# Designing a minibinder for an ECF sigma factor

The target is an RNA polymerase sigma-70 factor of the ECF subfamily, from Bacillota.

Target sequence: MKISEDNFIEQLKDKNEKALEFVIDNYAWILKTVIKKHLFHLMDFYEECMNDCLLAIWENINYYNPEKSSFKNWIGGIAKYKSIDYIRKYLKNSENENIEDLVIPIEDNSLKEILEAEVREEVEKMLHNLSEEDRVIFRELYFENKNISEISKDTGLSKEVLYNRLSRGKKKIRSKIKTKEVL

Starting binder: QSEFERLLDENGPELLESAVASGPSIIANPDDGETPAEARRRARREMRAEIAFALGGDFEDLDEVIEYAER

Computed backbone of the complex, before any changes:
Amino acid sequence: MKISEDNFIEQLKDKNEKALEFVIDNYAWILKTVIKKHLFHLMDFYEECMNDCLLAIWENINYYNPEKSSFKNWIGGIAKYKSIDYIRKYLKNSENENIEDLVIPIEDNSLKEILEAEVREEVEKMLHNLSEEDRVIFRELYFENKNISEISKDTGLSKEVLYNRLSRGKKKIRSKIKTKEVL
Amino acid sequence: QSEFERLLDENGPELLESAVASGPSIIANPDDGETPAEARRRARREMRAEIAFALGGDFEDLDEVIEYAER
Repeated sequence: MKISEDNFIEQLKDKNEKALEFVIDNYAWILKTVIKKHLFHLMDFYEECMNDCLLAIWENINYYNPEKSSFKNWIGGIAKYKSIDYIRKYLKNSENENIEDLVIPIEDNSLKEILEAEVREEVEKMLHNLSEEDRVIFRELYFENKNISEISKDTGLSKEVLYNRLSRGKKKIRSKIKTKEVL
Repeated sequence: QSEFERLLDENGPELLESAVASGPSIIANPDDGETPAEARRRARREMRAEIAFALGGDFEDLDEVIEYAER
């Protein structure tokens, strides 16, 4: 039987291994991007976390409810929770519970120079609806690799105000993506 | 815990770096059996998802990120 977009979920429920191959070939990119988002500096656990996600999909497909979420969203949720569980397990077992060791600052290097024009253009489109003041904050943080203290000095805004503006800006960006607003 | 989750969410610069390093380049290296065009489409989807996560943070509904990435 040929596995396709129209039948792979039912074939997973029937425990057809070719249906799991279809998931790997067509959906693993979603697992990868969600795991990278959450496991950032713990990528030594990537392969184990990916395998745990695939096993969870295989074992729990009968509980998947398409009226509640899309398959893509469902497996993305699995990847999120598995990744967070790995982070929490690592922190619990670490004799050094300094969370700052998990967030390694990007040192000043050629990272700004490797941002391709295509990446920068896409980022500017996403920032377009933010105020110019908020766009500056996002650019300084994400393109210029400045920490919050440096941005506070440059802008004259307190750290608390900066975190609040970043939070609001992220919400606007998520809302723009949700409404499919095209610039 | 709030501080912990905030530090996780502020991984945006590293996601942007990953998007540049593994996203759409002029030449994307194909996986086994993948054409150069397919490799470029895959890299572009991954780049767009990483940008969405970097700038938007944590989404309640991943369909929104996925649709953006495939657009």

None of these binders has been made or tested, so every structure and binding effect is a prediction.

## Helices 2 to 4 and the first loop

Problem: Is the Ala52Gly/Glu64Met variant worth pursuing for binding?

Solution: No, it is predicted to bind far worse. In the starting binder, Ala52 grazes the target's Met126 and Ile177, and Glu64 rests against its Lys178. The candidate cannot be placed reliably, so its contacts offer no explanation, though glycine may weaken helix 3. The starting design remains the parent.

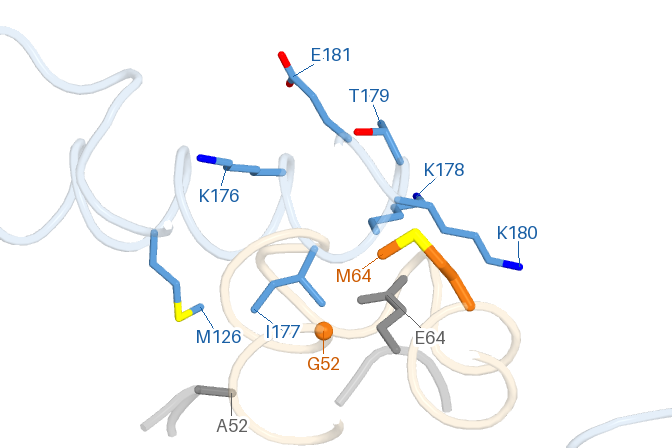
Ala52Gly/Glu64Met overlaid on the earlier pose near Met126, Ile177 and Lys178, with old side chains gray, new ones orange and target residues blue. In every panel, a dashed line is a polar contact in that particular model; the description keeps to bonds found in a majority of the models.

Problem: Keep, cut or indifferent: what's the call on Pro24Leu/Glu67Ala?

Solution: Keep; predicted binding improves. Pro24 only brushed the target's Glu118, whereas leucine meets its Leu111, Lys112 and Leu115 as the binder repositions. Ala67 gives up a contact with the target's Lys180. Leucine plausibly suits both the helix and this greasy patch, though the mutations share the credit. This becomes the parent.

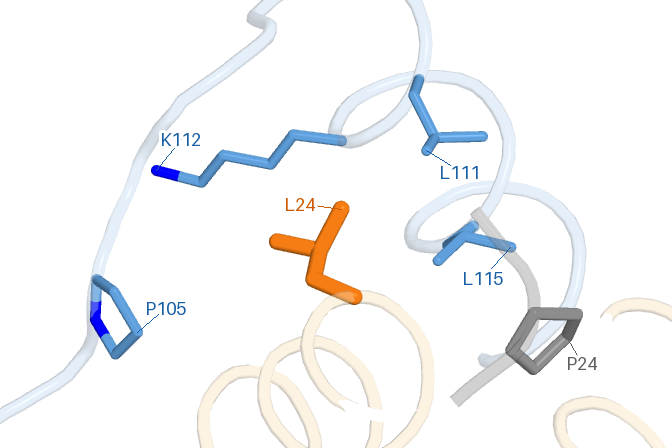
Pro24Leu by the target's Leu111, Lys112 and Leu115, with the old binder overlaid on the new pose.

Problem: True or false: Gly12Ala/Ser22Asn would outperform the parent in binding the target.

Solution: True, it is expected to outperform it. Neither old residue had a lasting contact. Ala12 now nestles against the target's Leu141 and Tyr142 and makes a backbone hydrogen bond to its His41, while Asn22 hydrogen-bonds to its Lys32. Either could help, and both carry forward in the new parent.

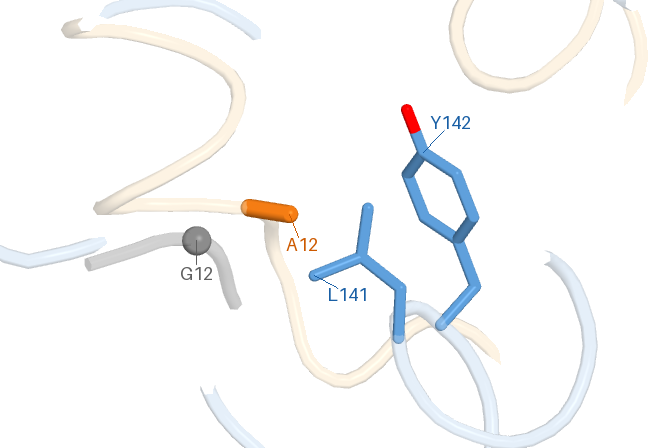
Gly12Ala beside the target's Leu141 and Tyr142.

Problem: Good or bad for binding: Leu15Glu/Glu64Met?

Solution: Bad, by prediction. Leu15 lay against the target's Tyr142 and Phe143, sharing a backbone hydrogen bond with Tyr142. Glutamate trades these for a salt bridge to the target's Lys37, while Met64 adds its Ile177 to the Lys178 contact. The lost aromatic packing may outweigh both gains. The parent stays.

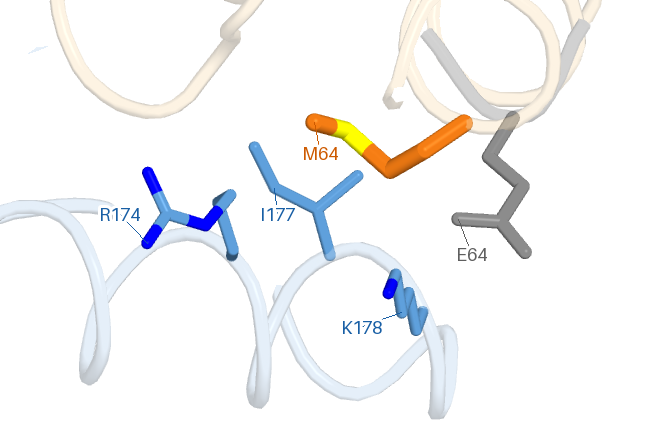
Glu64Met near the target's Arg174, Ile177 and Lys178.

Problem: Is Val20Ile/Phe53Tyr worth pursuing?

Solution: No, modelled binding is worse. Ile20 keeps the target's Glu116 but swaps its Leu115 for Val119. Tyr53 retains the target's Thr33, Val34 and Lys37, but loses phenylalanine's His38 contact and backbone hydrogen bond to Lys37. Even modest extra bulk may unsettle these sites, and neither mutation is kept.

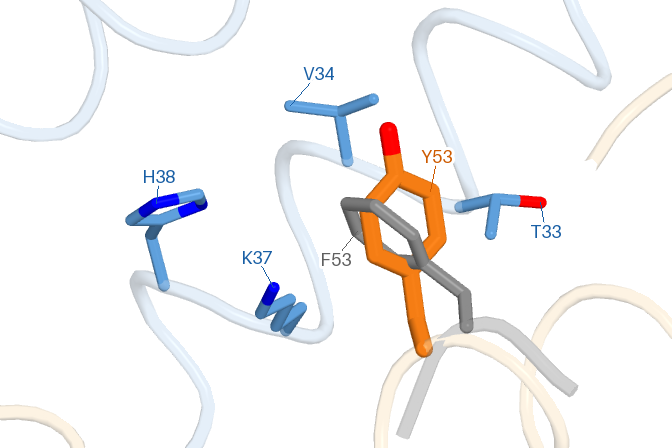
Phe53Tyr among the target's Thr33, Val34, Lys37 and His38.

Problem: What's the call on Leu16Ile/Glu50Gln: keep, cut or indifferent?

Solution: Keep; computed binding improves. Ile16 touches the same target residues as leucine did: Glu116, Val119, Arg120 and Phe143. Gln50 exchanges a salt bridge with the target's Lys36 for contact with its Phe40 and a hydrogen bond to its His38 backbone, which suits a neutral amide.

The binder also resettles, with its Phe4 moving from the target's Ile84 and Ile87 to Trp29 and Thr33, and its Leu7 reaching the target's Ile30. The gain may owe as much to this rearrangement as to either side chain. This is the new parent.

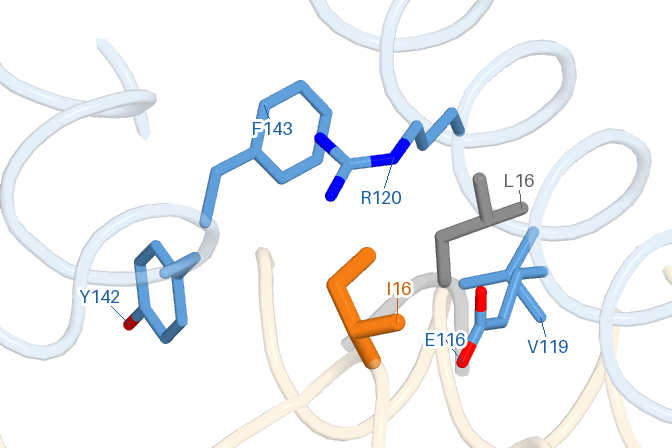
Leu16Ile beside the target's Glu116, Val119, Arg120 and Phe143.

## Helix 1 and its neighbours at the interface

Problem: True or false: Arg6Met/Ala54Tyr would beat the parent at binding.

Solution: False, it is predicted to fall far short. Met6 still touches the target's Tyr163 but cannot replace arginine's salt bridge to its Glu160. Tyr54 leans on the target's Lys37 and hydrogen-bonds to its backbone, where alanine made only glancing contact. Lost charge pairing or added bulk could be responsible. The parent stands.

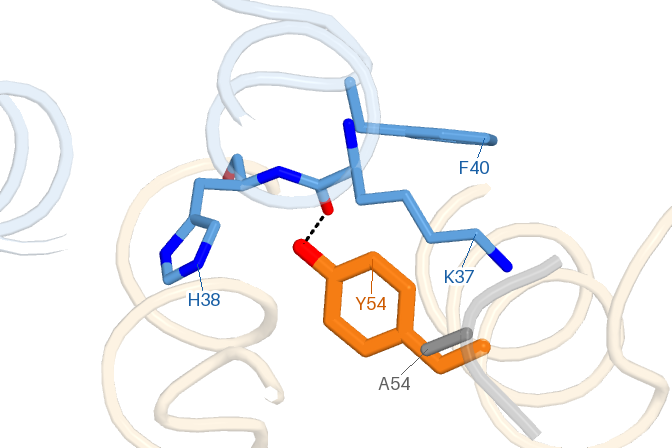
Ala54Tyr near the target's Lys37, His38 and Phe40.

Problem: Is Ile16Leu/Glu17Arg good or bad for binding?

Solution: Bad, in the model. Leu16 leaves the target's Glu116 and Arg120 for its Val123 and Tyr142. Glu17 formed a salt bridge with the target's Arg88, while Arg17 merely skims its Glu100 and Asn145. Charge repulsion may drive the accompanying change in pose. The parent is retained.

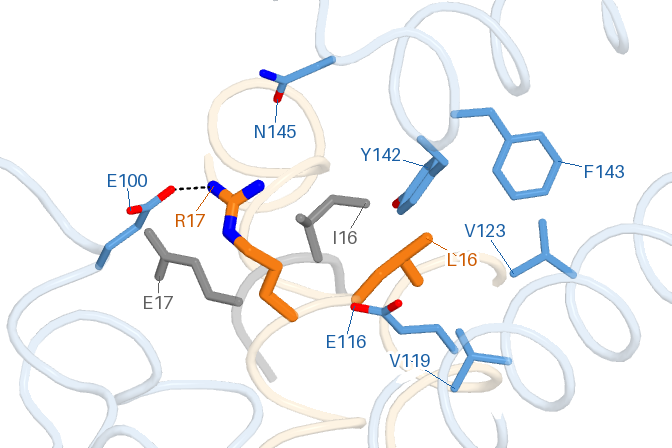
Ile16Leu/Glu17Arg with the target's Glu100, Val119, Val123, Tyr142, Phe143 and Asn145.

Problem: Is the Leu7Pro/Asp61His variant worth pursuing?

Solution: No, its predicted binding is far worse. Pro7 loses leucine's contacts with the target's Ile30 and Lys72, and position 61 has no stable partner before or after. Proline probably distorts helix 1, and the binder's Phe4 also leaves the target's Trp29 and Thr33. The candidate is dropped.

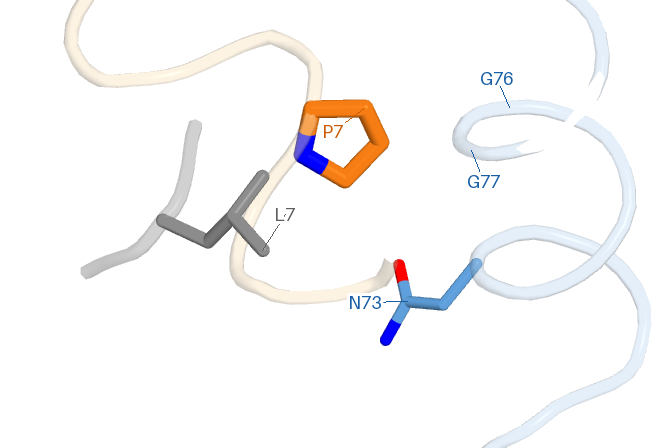
Leu7Pro near the target's Asn73, Gly76 and Gly77, with the old binder overlaid on the new pose.

Problem: Keep, cut or indifferent on Arg48Asn/Val65Leu?

Solution: Cut; expected binding worsens sharply. Asn48 still touches the target's Glu122 but, being neutral, forfeits arginine's salt bridge. Leu65 loses valine's faint contact with the target's Ile177. The missing charge may have helped hold the pose, since the binder's Phe4 and Leu7 also lose contacts.

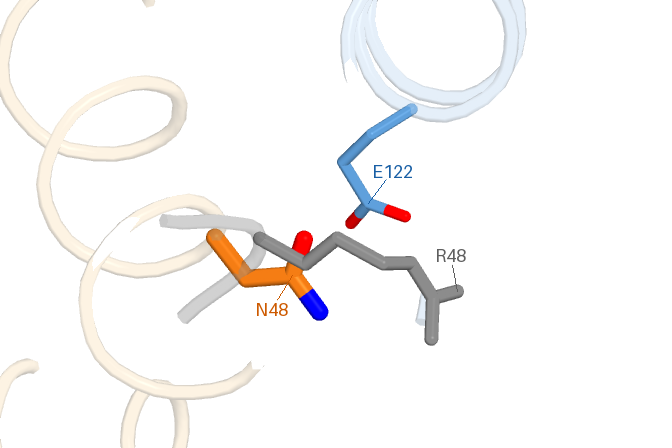
Arg48Asn beside the target's Glu122.

Problem: True or false: Ala19Leu/Asp61Asn would bind better than the parent.

Solution: False, it is modelled as much weaker. Leu19 meets the target's Val119, as alanine did, and Asn61 gains a hydrogen bond to its Asn73. Those contacts don't explain the decline, but the binder's Phe4 and Leu7 are displaced, perhaps because leucine needs more room. The parent stays.

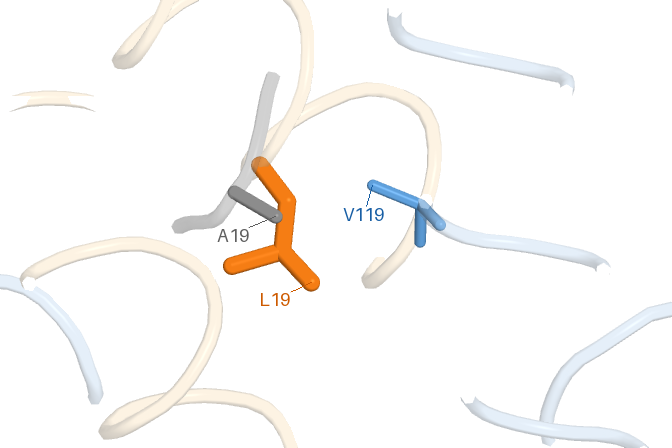
Ala19Leu against the target's Val119.

## Helix 2, helix 3 and the turn after helix 1

Problem: Good or bad for binding: Ala21Glu/Ser25Phe?

Solution: Bad, as computed. Ala21 sat against the target's Leu42 and Leu91, and Ser25 against its Met43 and Tyr90. In an altered pose, Glu21 pairs with the target's Arg88 and Phe25 finds no lasting partner. This surface seems to suit small side chains, so the parent keeps its own.

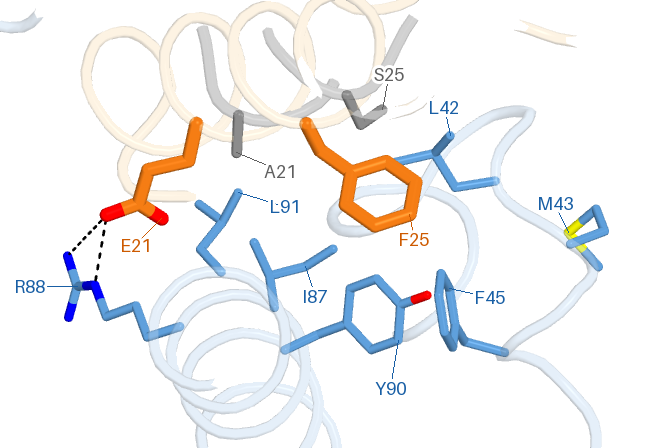
Ala21Glu/Ser25Phe near the target's Leu42, Met43, Arg88, Tyr90 and Leu91.

Problem: Is Leu7Phe/Ala12Ser worth taking further?

Solution: No, it is expected to bind far worse. The binder moves, Phe7 loses leucine's hold on the target's Ile30 and Lys72, and Ser12 only brushes its Leu141 and Tyr142. The ring may fit poorly, and a hydroxyl may suit that greasy patch less than alanine's methyl. Neither is kept.

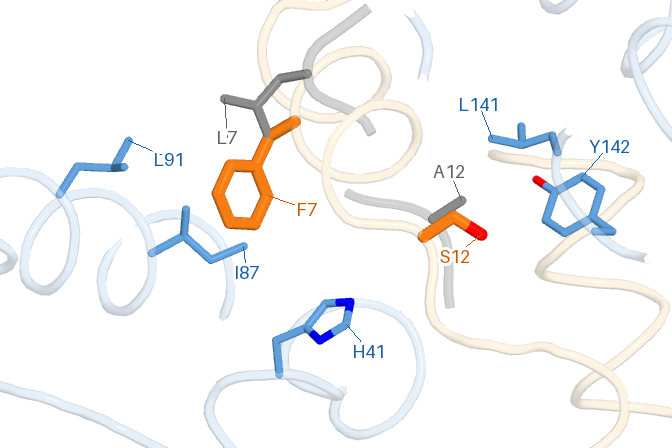
Leu7Phe/Ala12Ser near the target's Ile87, Leu91, Leu141 and Tyr142, with the old binder overlaid on the new pose.

Problem: Your call on Leu24Ile/Phe59Leu: keep, cut or indifferent?

Solution: Cut; predicted binding drops steeply. Ile24 keeps the target's Leu111 but trades its Leu115 for Ile106 and Lys112. Position 59 has no persistent target contact either way. These changes hardly explain so large a loss, although the binder's Asn11 also loses its backbone hydrogen bond to the target's His38.

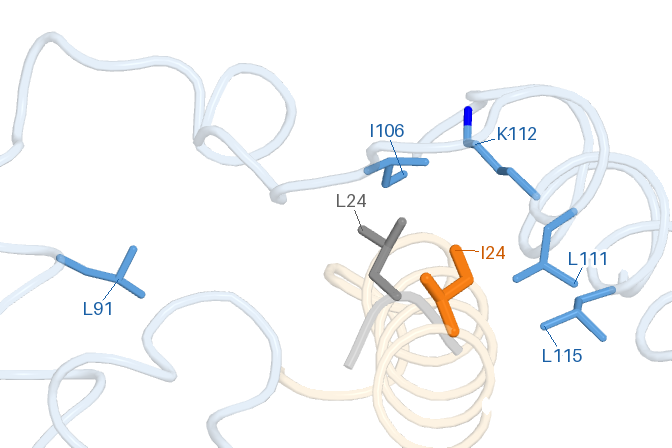
Leu24Ile among the target's Ile106, Leu111, Lys112 and Leu115.

Problem: True or false: Ala49Phe/Gln50Leu would outperform the parent.

Solution: False, it would badly underperform, by prediction. Both old residues touched the target's Phe40, and Gln50 hydrogen-bonded to its His38 backbone. Neither replacement holds a contact in the changed pose. Leucine's side chain cannot make that bond, and phenylalanine may be too large. The parent is unchanged.

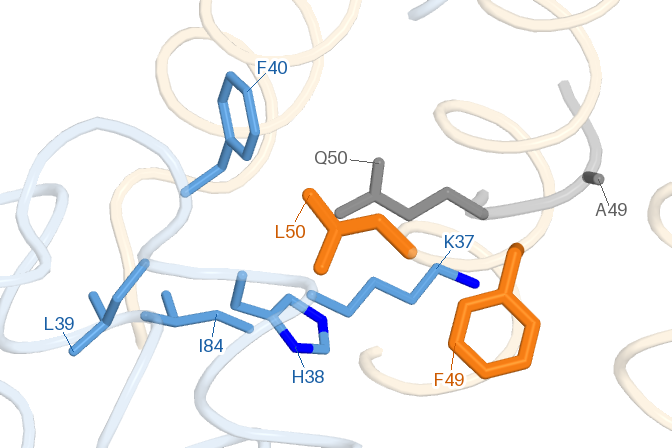
Ala49Phe/Gln50Leu near the target's Lys37, His38 and Phe40.

Problem: Good or bad for binding: Ala12Val/Ala52Leu?

Solution: Very bad, in the model. Both keep alanine's target partners: Leu141 and Tyr142 for Val12, Met126 and Ile177 for Leu52. Yet the binder's Phe4 and Leu7 lose their grip, suggesting that extra bulk levers the binder out of place. The candidate is dropped.

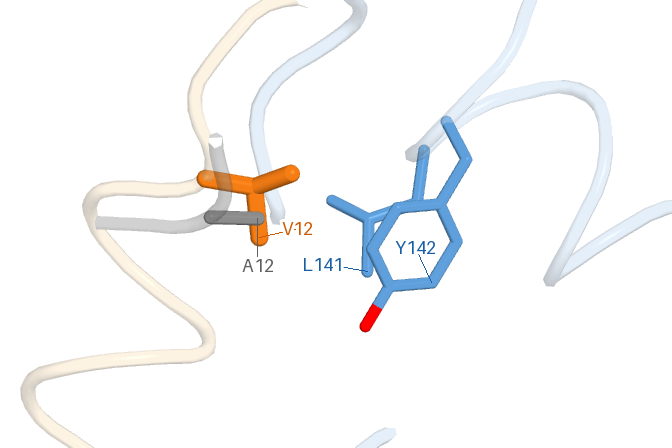
Ala12Val beside the target's Leu141 and Tyr142, with the old binder overlaid on the new pose.

## What this target wants

The best design carries Gly12Ala/Leu16Ile/Ser22Asn/Pro24Leu/Glu50Gln/Glu67Ala. It is predicted to bind far better than the start, with a confidently modelled interface.

Final binder: QSEFERLLDENAPELIESAVANGLSIIANPDDGETPAEARRRARREMRAQIAFALGGDFEDLDEVIAYAER

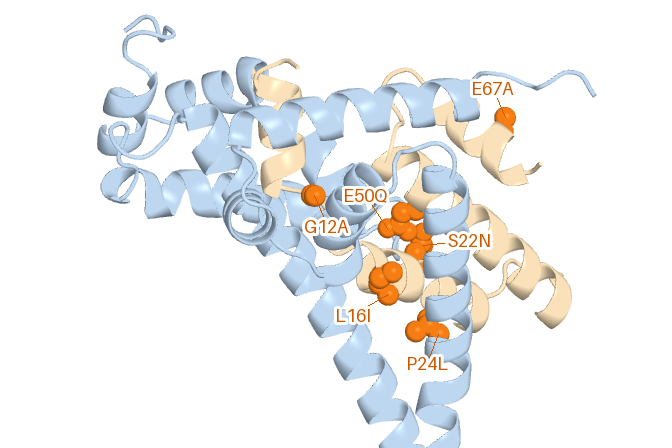
The final complex, with the target pale blue, the binder pale orange and side chains that differ from the start as orange spheres.

Because mutations came in pairs, preferences at single positions are inferences. The predictions favor hydrophobic side chains of the right shape: binder Phe4 and Leu7 on the target's Trp29, Ile30 and Thr33; Leu15 and Ile16 around its Tyr142 and Phe143; Val20 and Leu24 on its Leu111 to Glu116 stretch; and Phe53 by its Lys37 and Phe40. The binder's Ile51, Leu55 and Tyr68, never varied, cover the target's Val123, Met126 and Ile177.

They also favor matched polar groups: binder Arg6 with target Glu160, binder Glu17 with target Arg88, binder Arg48 with target Glu122, and binder Gln50 with the target's His38 backbone. Small residues look best at binder positions 12, 19, 21, 25, 49, 52 and 54: serine at 25 and alanine elsewhere.

The predictions argue against crowding those small sites, putting proline or glycine inside the helices, trading hydrophobic packing for a new salt bridge, and making changes that pull Phe4 and Leu7 off their patch.